# Fitting a minibinder to an archaeal OB fold

Let's begin with a tryptophan. It sits on a strand of our target, an archaeal single-stranded DNA binding protein with an Ssb-like OB fold, and offers a broad aromatic face to whatever lies against it.

Here is the target: MKVKELREGMRKVNIDGTIKDLSEPKTVNLKSGERAKIVEAKFEDDSGSINLTLWDERGEEVKEGLKVRIENGYVNSFRGELRLNVGKYGKITILEK

And here is our starting minibinder, 63 residues long: FLDRLDLDKYSEEEQLVIMMTFRDFMGQYEGPPFADLSEKEMQKAVKKFRKMVKKALKKFRNQ

Modelled complex:
């Protein structure tokens, strides 16, 4: 599966790509006492690039330039742009040669 | 899909709650890609999501 093929509302997305433009982590303390940590990046393959949102510990597992596999991800749209997400039940795995 | 919620009216923290709720919604979602849904199916999915958002925001605001 290639980045250009992603469509809003897809689930069980399995795709390989490269992490680029990794943001600084953003930590938000919710009034409920819950804490959310968000890292944004670009996920790129030979077909294109898509925004990637990484939640909590998953944002800590990746670094700029790593090749990764996302399993059971999903795609949403935010402010007119598609976003790939790993999701609560998905997995991100570092691929090394 | 999220465009149907008029997210601009919510605070930044509330938008994060909505995004966390969407993550939960997608964990339960077993339908086709949203682009393949009929308008009736889309409206039903959005209605379910709005109900989840209302509950999540109420909990967030009451803390």
């Amino acid at each position: 599966m290639k980045v250009k093929e992603l469509r809003e509302g897809m689930r069980k997305v399995n795709i390989d790509g490269t992490i680029k433009d990794l943001s600084e982590p953003k930590t938000v303390n919710l009034k409920s006492g819950e804490r959310a940590k968000i890292v944004e990046a670009k996920f790129e393959d030979d077909s294109g690039s898509i925004n990637l949102t990484l939640w909590d510990e998953r944002g800590e597992e990746v670094k700029e330039g790593l090749k990764v596999r996302i399993e059971n991800g999903y795609v949403n749209s935010f402010r007119g742009e598609l976003r790939l997400n790993v999701g609560k039940y998905g997995k991100i795995t570092i691929l090394e040669k | 899909f999220l465009d149907r919620l008029d997210l601009d009216k919510y605070s930044e923290e509330e938008q994060l709650v909505i995004m966390m709720t969407f993550r939960d919604f997608m964990g339960q979602y077993e339908g086709p890609p949203f682009a393949d849904l009929s308008e009736k199916e889309m409206q039903k999915a959005v209605k379910k999501f709005r109900k989840m958002v209302k509950k999540a925001l109420k909990k967030f605001r009451n803390q």

Everything we say about binding comes from assessing predicted interfaces, so structures and outcomes alike are computed, not measured.

That tryptophan is the target's W55, and the binder's first helix lies across it and the target's Y74 and F78. Binder loops reach the target's E8 through R11, while the second helix meets the target's L30 and K31. In each trial, a script makes changes to the best binder so far, which we'll call the template.

## Trial 1: R23K and F60M

We compute R23K with F60M against the template, and the outcome is flat for predicted binding. On the first helix, lysine keeps arginine's contact with the target's Y74 but gives up W55 and the salt bridge to D56. On the second, methionine only grazes the target's K31, where phenylalanine lay against L30 and K31. Those losses seem affordable, but the template stays.

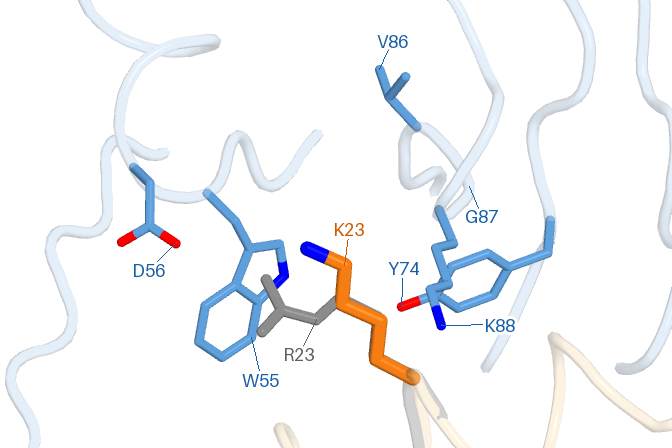
R23K beside the target's W55, D56 and Y74, with the old side chain gray, the new one orange and target residues blue. Dashes in these pictures mark polar contacts in a single prediction; the text counts only contacts that most of the models share.

## Trial 2: M20K and G27A

With M20K and G27A, predicted binding improves. Both are on the first helix. Methionine rested on the target's L30 and W55; lysine still covers W55 and adds salt bridges to E34 and D56, as suits a long hydrocarbon stem with a charged tip. Alanine meets the target's K88, where glycine only brushed Y89. Either could be helping, and both go forward.

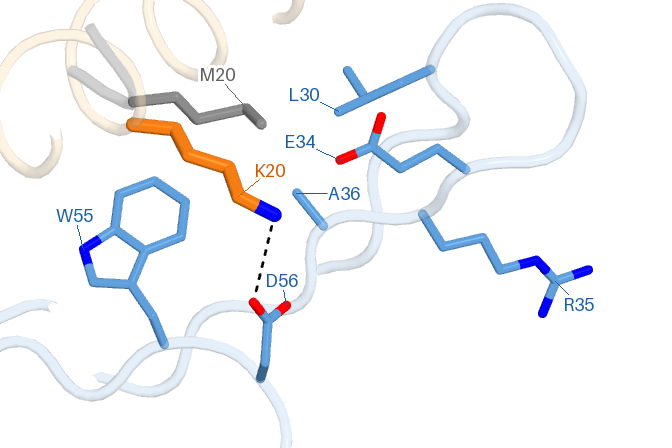
M20K among the target's L30, E34, W55 and D56.

## Trial 3: F1H, E12Y and F34Q

So, the F1H, E12Y and F34Q variant versus the template: they are predicted to bind about the same. The two loop changes lose backbone hydrogen bonds to the target's E8, and tyrosine on the first helix trades a salt bridge with the target's K26 for packing. New hydrogen bonds to the target's R79 and V86 may compensate. We keep the template.

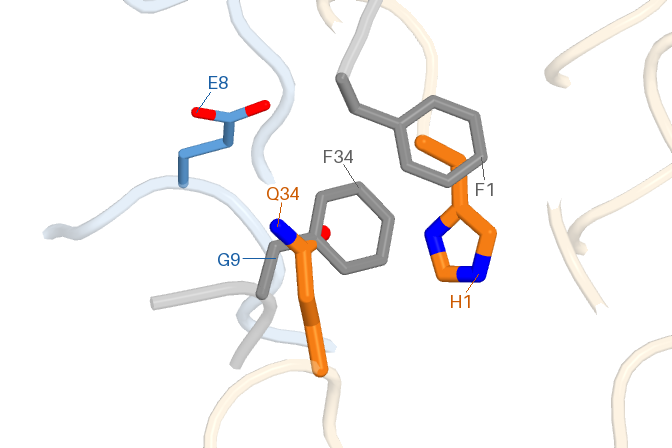
F34Q and F1H near the target's E8 and G9.

## Trial 4: P33V and Q63R

Basically, P33V with Q63R leaves predicted binding about where it is. In the loop after the first helix, valine leans on the target's M10 just as proline did, a reasonable swap between compact nonpolar residues. At the binder's tail, arginine keeps the target's K31 and also reaches N29. Neither change is kept.

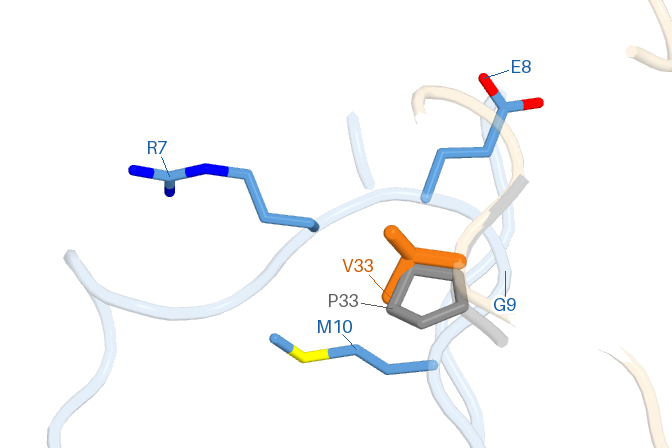
P33V beside the target's G9 and M10.

## Trial 5: F1H, M19V and Y29H

The binder bearing F1H, M19V and Y29H is predicted to stick far worse than the template, and it cannot be placed reliably. In the template, F1 and Y29 make backbone hydrogen bonds to the target's E8 and R11, while M19 spans the target's W55 and F78. Short, branched valine may fail to fill that space, though we cannot single it out.

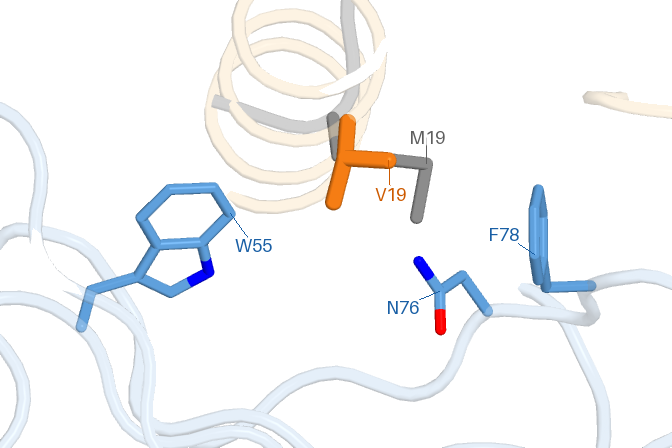
M19V laid onto the template's pose, by the target's W55, N76 and F78.

## Trial 6: P32A and F60Q

Computing P32A with F60Q against the template gives a negative outcome for predicted binding. The loop proline hardly touched the target's G9, and the phenylalanine rested on the target's L30. We might suspect a looser loop or lost hydrophobic packing, but there is no dependable pose to check.

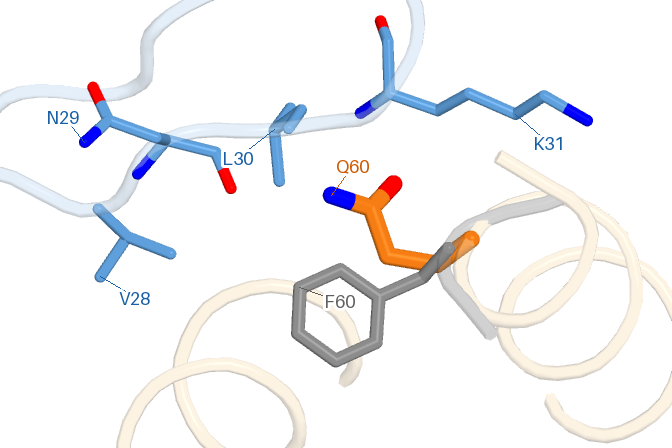
F60Q overlaid on the template's pose, near the target's N29, L30 and K31.

## Trial 7: K20R, Y29E and K59H

With K20R, Y29E and K59H, modelled binding holds steady. Arginine preserves lysine's contacts with the target's E34, W55 and D56, and adds L30. Glutamate keeps tyrosine's bond to the target's R11, which makes sense for a bond made through backbone. Histidine picks up the target's K31, where lysine had no lasting partner. The template stands.

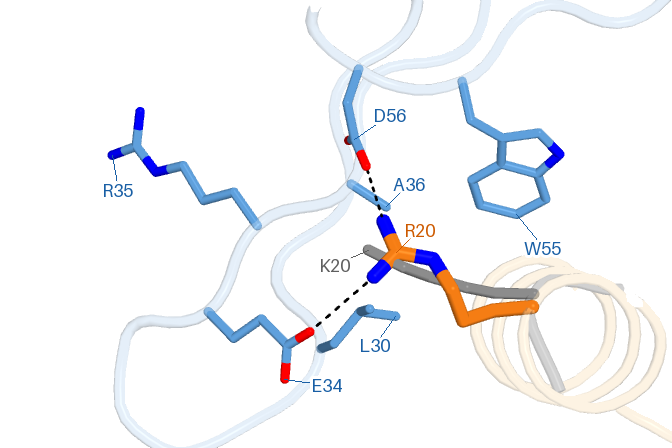
K20R among the target's L30, E34, W55 and D56.

## Trial 8: M19P, K20F and F34H

So, M19P, K20F and F34H versus the template: the variant is expected to bind far more weakly. No trustworthy pose emerges, but look at what is replaced. The binder's M19 and K20 both covered the target's W55, and its F34 held the target's E8 and G9. Proline tends to break helices, and phenylalanine cannot make lysine's salt bridges, so several causes are plausible.

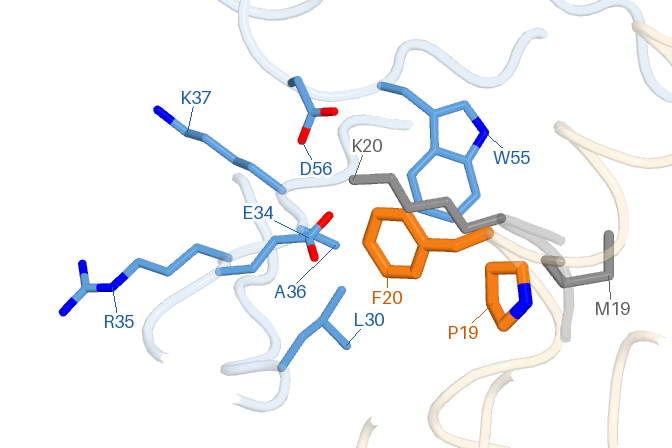
K20F and M19P laid onto the template's pose, by the target's E34, W55 and D56.

## Trial 9: V17M, P32S and F34Y

Basically, V17M, P32S and F34Y push predicted binding downward. The valine and proline only skimmed the target's L30 and G9 respectively, while the phenylalanine lay against E8 and G9. The variant's placement is uncertain, so contacts cannot explain the drop. Both trials replacing the binder's P32 fare badly, though neither isolates it.

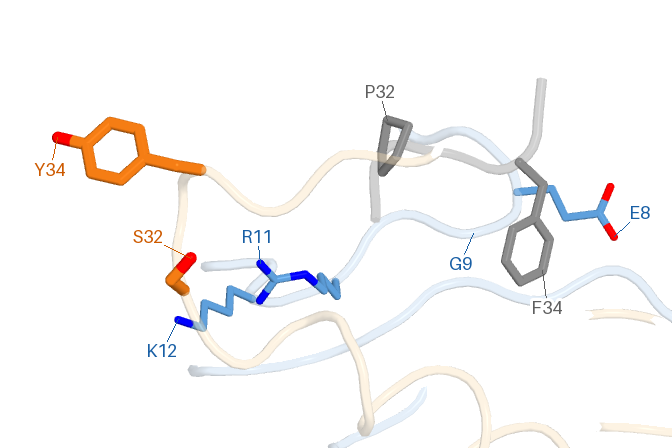
F34Y and P32S overlaid on the template's pose, near the target's E8, G9 and R11.

## Trial 10: R23D, A35S and K59E

The binder bearing R23D, A35S and K59E is predicted to stick better than the template. Think about charge. Arginine lay against the target's Y74 and K88, close to the positive R58. Aspartate removes that likely repulsion and hydrogen bonds to Y74. On the second helix, glutamate replaces an unengaged lysine and forms a salt bridge with the target's K31. Serine, like alanine, scarcely reaches the target's E8. The charge reversals look like the explanation, and all three changes go forward.

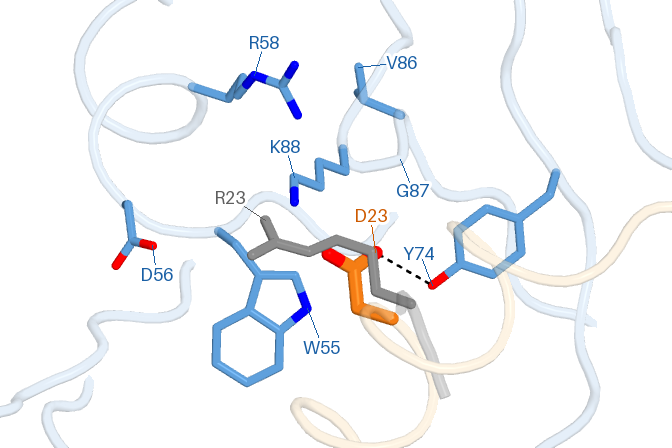
R23D among the target's W55, R58, Y74 and K88.

## Trial 11: F34L and E59K

We compute F34L with E59K against the template, and the prediction is negative for binding. Leucine shifts the loop's backbone hydrogen bond from the target's E8 to G9. Lysine replaces the salt bridge to the target's K31 with a meeting of positive charges, which makes it the likelier culprit. The binder's M19 also slips off the target's W55.

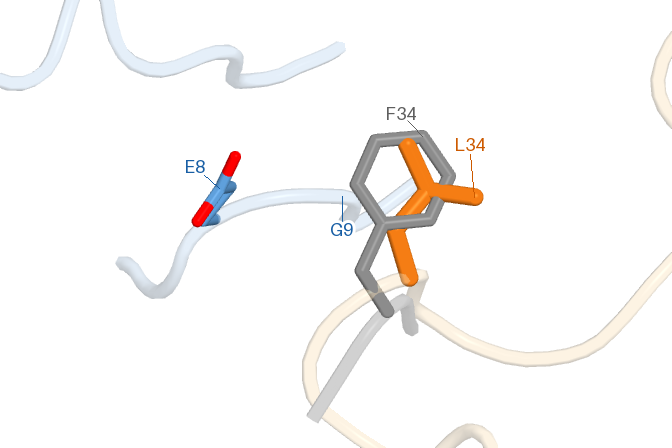
F34L beside the target's E8 and G9.

## Trial 12: D8W, P33H and F60V

With D8W, P33H and F60V, predicted binding weakens. Tryptophan, in the opening loop, forfeits aspartate's salt bridge to the target's R79 and finds no stable partner. Valine still touches the target's L30 but loses the backbone bond there and the packing on N29. Histidine keeps the target's M10 and adds a hydrogen bond to R11, apparently too little to compensate.

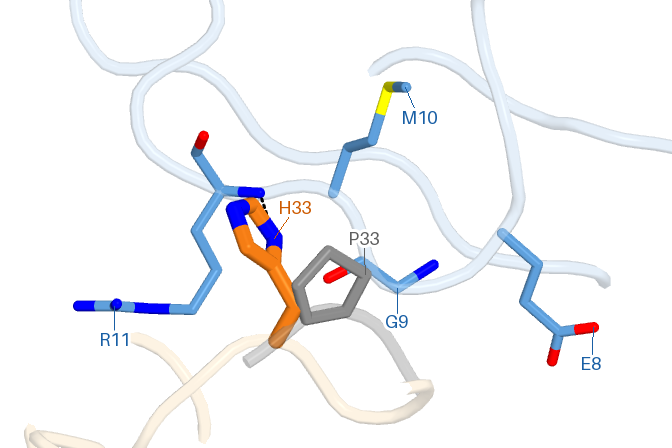
P33H beside the target's M10 and R11.

## Trial 13: F1M

So, the F1M variant versus the template: the variant is predicted to bind tighter. This single change earns the credit, yet its backbone bond to the target's E8 is the same. The gains are next door, where the binder's L2 meets the target's N76 and the binder's D3 engages the target's S77 and F78. Perhaps flexible methionine lets the loop settle. We carry it forward.

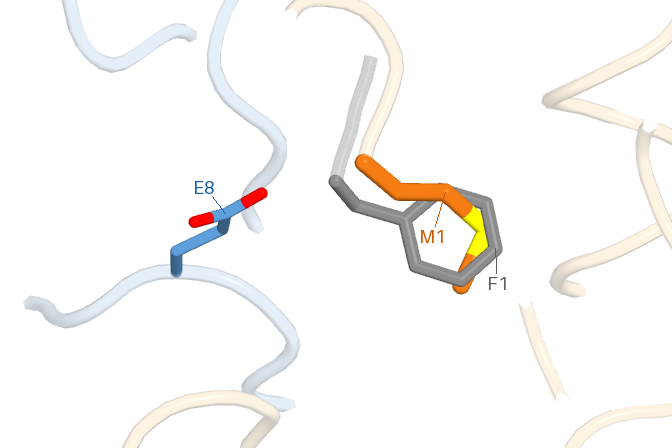
F1M next to the target's E8.

## Trial 14: D23F, E59W and F60W

Basically, D23F, E59W and F60W push modelled binding sharply downward. Phenylalanine spreads over the target's W55, Y74, G87 and K88 but loses the hydrogen bond to Y74. The binder's W59 cannot form a salt bridge with the target's K31, and its W60 swaps packing on the target's N29 and L30 for a hydrogen bond to N29's backbone. Aromatic bulk seems a poor substitute for matched polar partners.

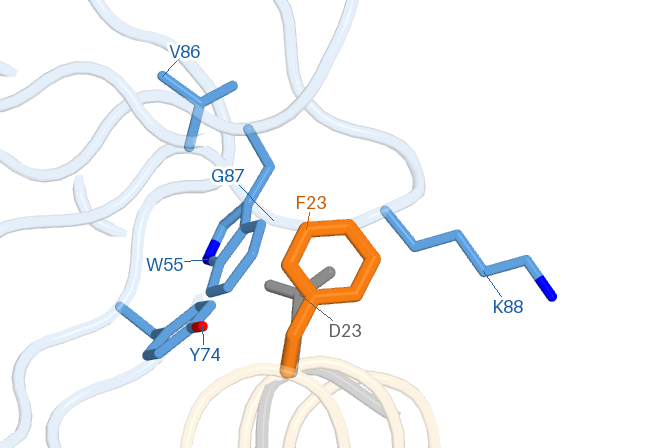
D23F among the target's W55, Y74, G87 and K88.

## Trial 15: P33A and F34L

The binder bearing P33A and F34L is expected to stick better than the template. Alanine eases off the target's M10, and leucine again moves the backbone bond from the target's E8 to G9. Elsewhere, the binder's M19 gains the target's R83. Remember that leucine previously came with E59K; here the glutamate stays, and alanine may help the loop adjust. Both changes are kept.

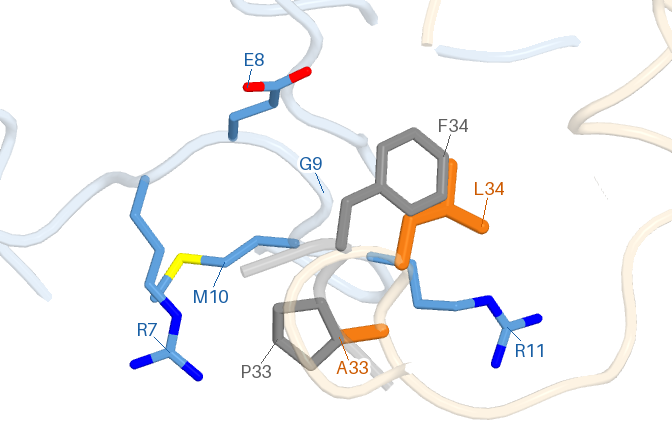
F34L and P33A along the target's E8, G9, M10 and R11.

## Trial 16: Q15Y and K20W

Computed against the template, Q15Y with K20W comes out strongly negative for binding. Tyrosine, on the first helix, exchanges a hydrogen bond to the target's R79 for packing on F78. Tryptophan keeps lysine's contacts with the target's L30, A36 and W55 and extends to D56 and K88. Meanwhile, the binder's L2 and D3 both leave the target's F78, so the added bulk may be displacing the opening loop.

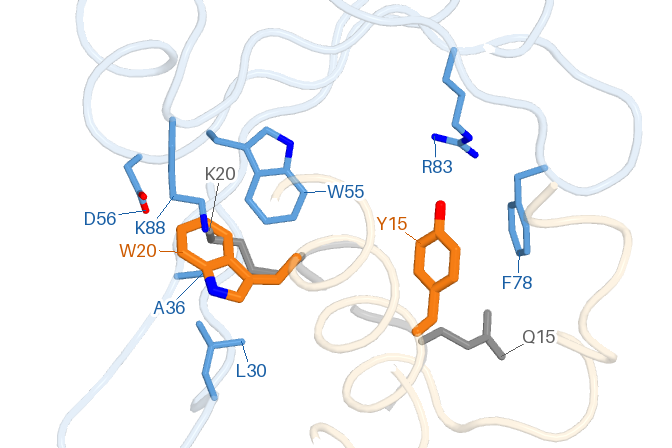
K20W and Q15Y with the target's L30, W55, D56 and F78.

## Trial 17: Q63W

With Q63W, predicted binding weakens greatly. The terminal glutamine hydrogen bonded to the backbone of the target's N29 and S32. Tryptophan spreads farther, to the target's G33 and R35, and bonds to K31's backbone instead. But the binder's L16 and M19 lose the target's I38 and W55 respectively, suggesting that a big ring at the edge disturbs the center.

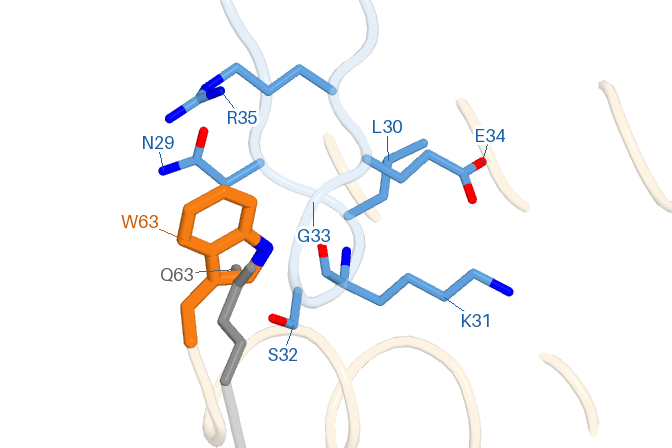
Q63W against the target's N29, K31, S32 and R35.

## The changes together: F1M, M20K, R23D, G27A, P33A, F34L, A35S and K59E

Our best design is the template from trial 15, predicted to bind far better than the start, with a confidently modelled interface.

Here is its sequence: MLDRLDLDKYSEEEQLVIMKTFDDFMAQYEGPALSDLSEKEMQKAVKKFRKMVKKALKEFRNQ

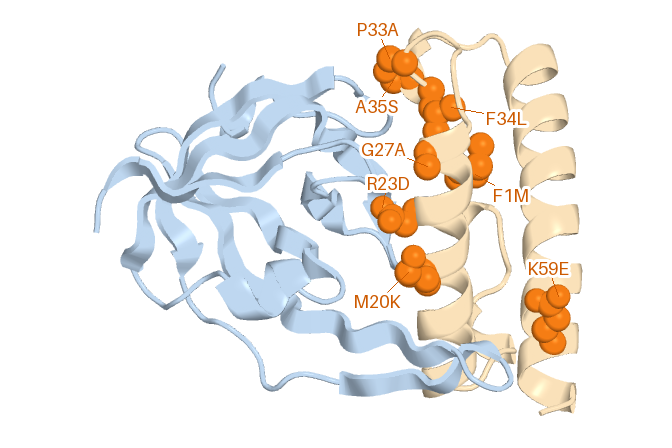
The whole final complex, with the target pale blue, the binder pale orange and side chains that differ from the start as orange spheres.

So what does this target want? At the center, the predictions favor a hydrophobic helical face, with the binder's L16, M19, F22 and M26 covering the target's V28, I38, W55, Y74 and F78. Binder position 20 suits a long, positive side chain, lysine or arginine, lying along the target's W55, and alanine fits at 27.

Around that core, they favor acidic and polar partners. The binder's D8, E12 and E59 face the target's R79, K26 and K31 respectively, while its Q15 and D23 hydrogen bond to the target's R79 and Y74. The binder's loops hold on largely through backbone bonds, with methionine preferred at 1 and alanine paired with leucine at 33 and 34. At the far end, the binder's F60 supplies packing and its Q63 supplies hydrogen bonds.

The predictions argue against tryptophan at binder position 63. With less certainty, because the changes come in groups, they also discourage shortening M19 or making it proline, replacing P32, returning lysine to 59, and putting large aromatics in place of the binder's polar contacts. On this surface, a side chain that touches more of the target can still give weaker predicted binding.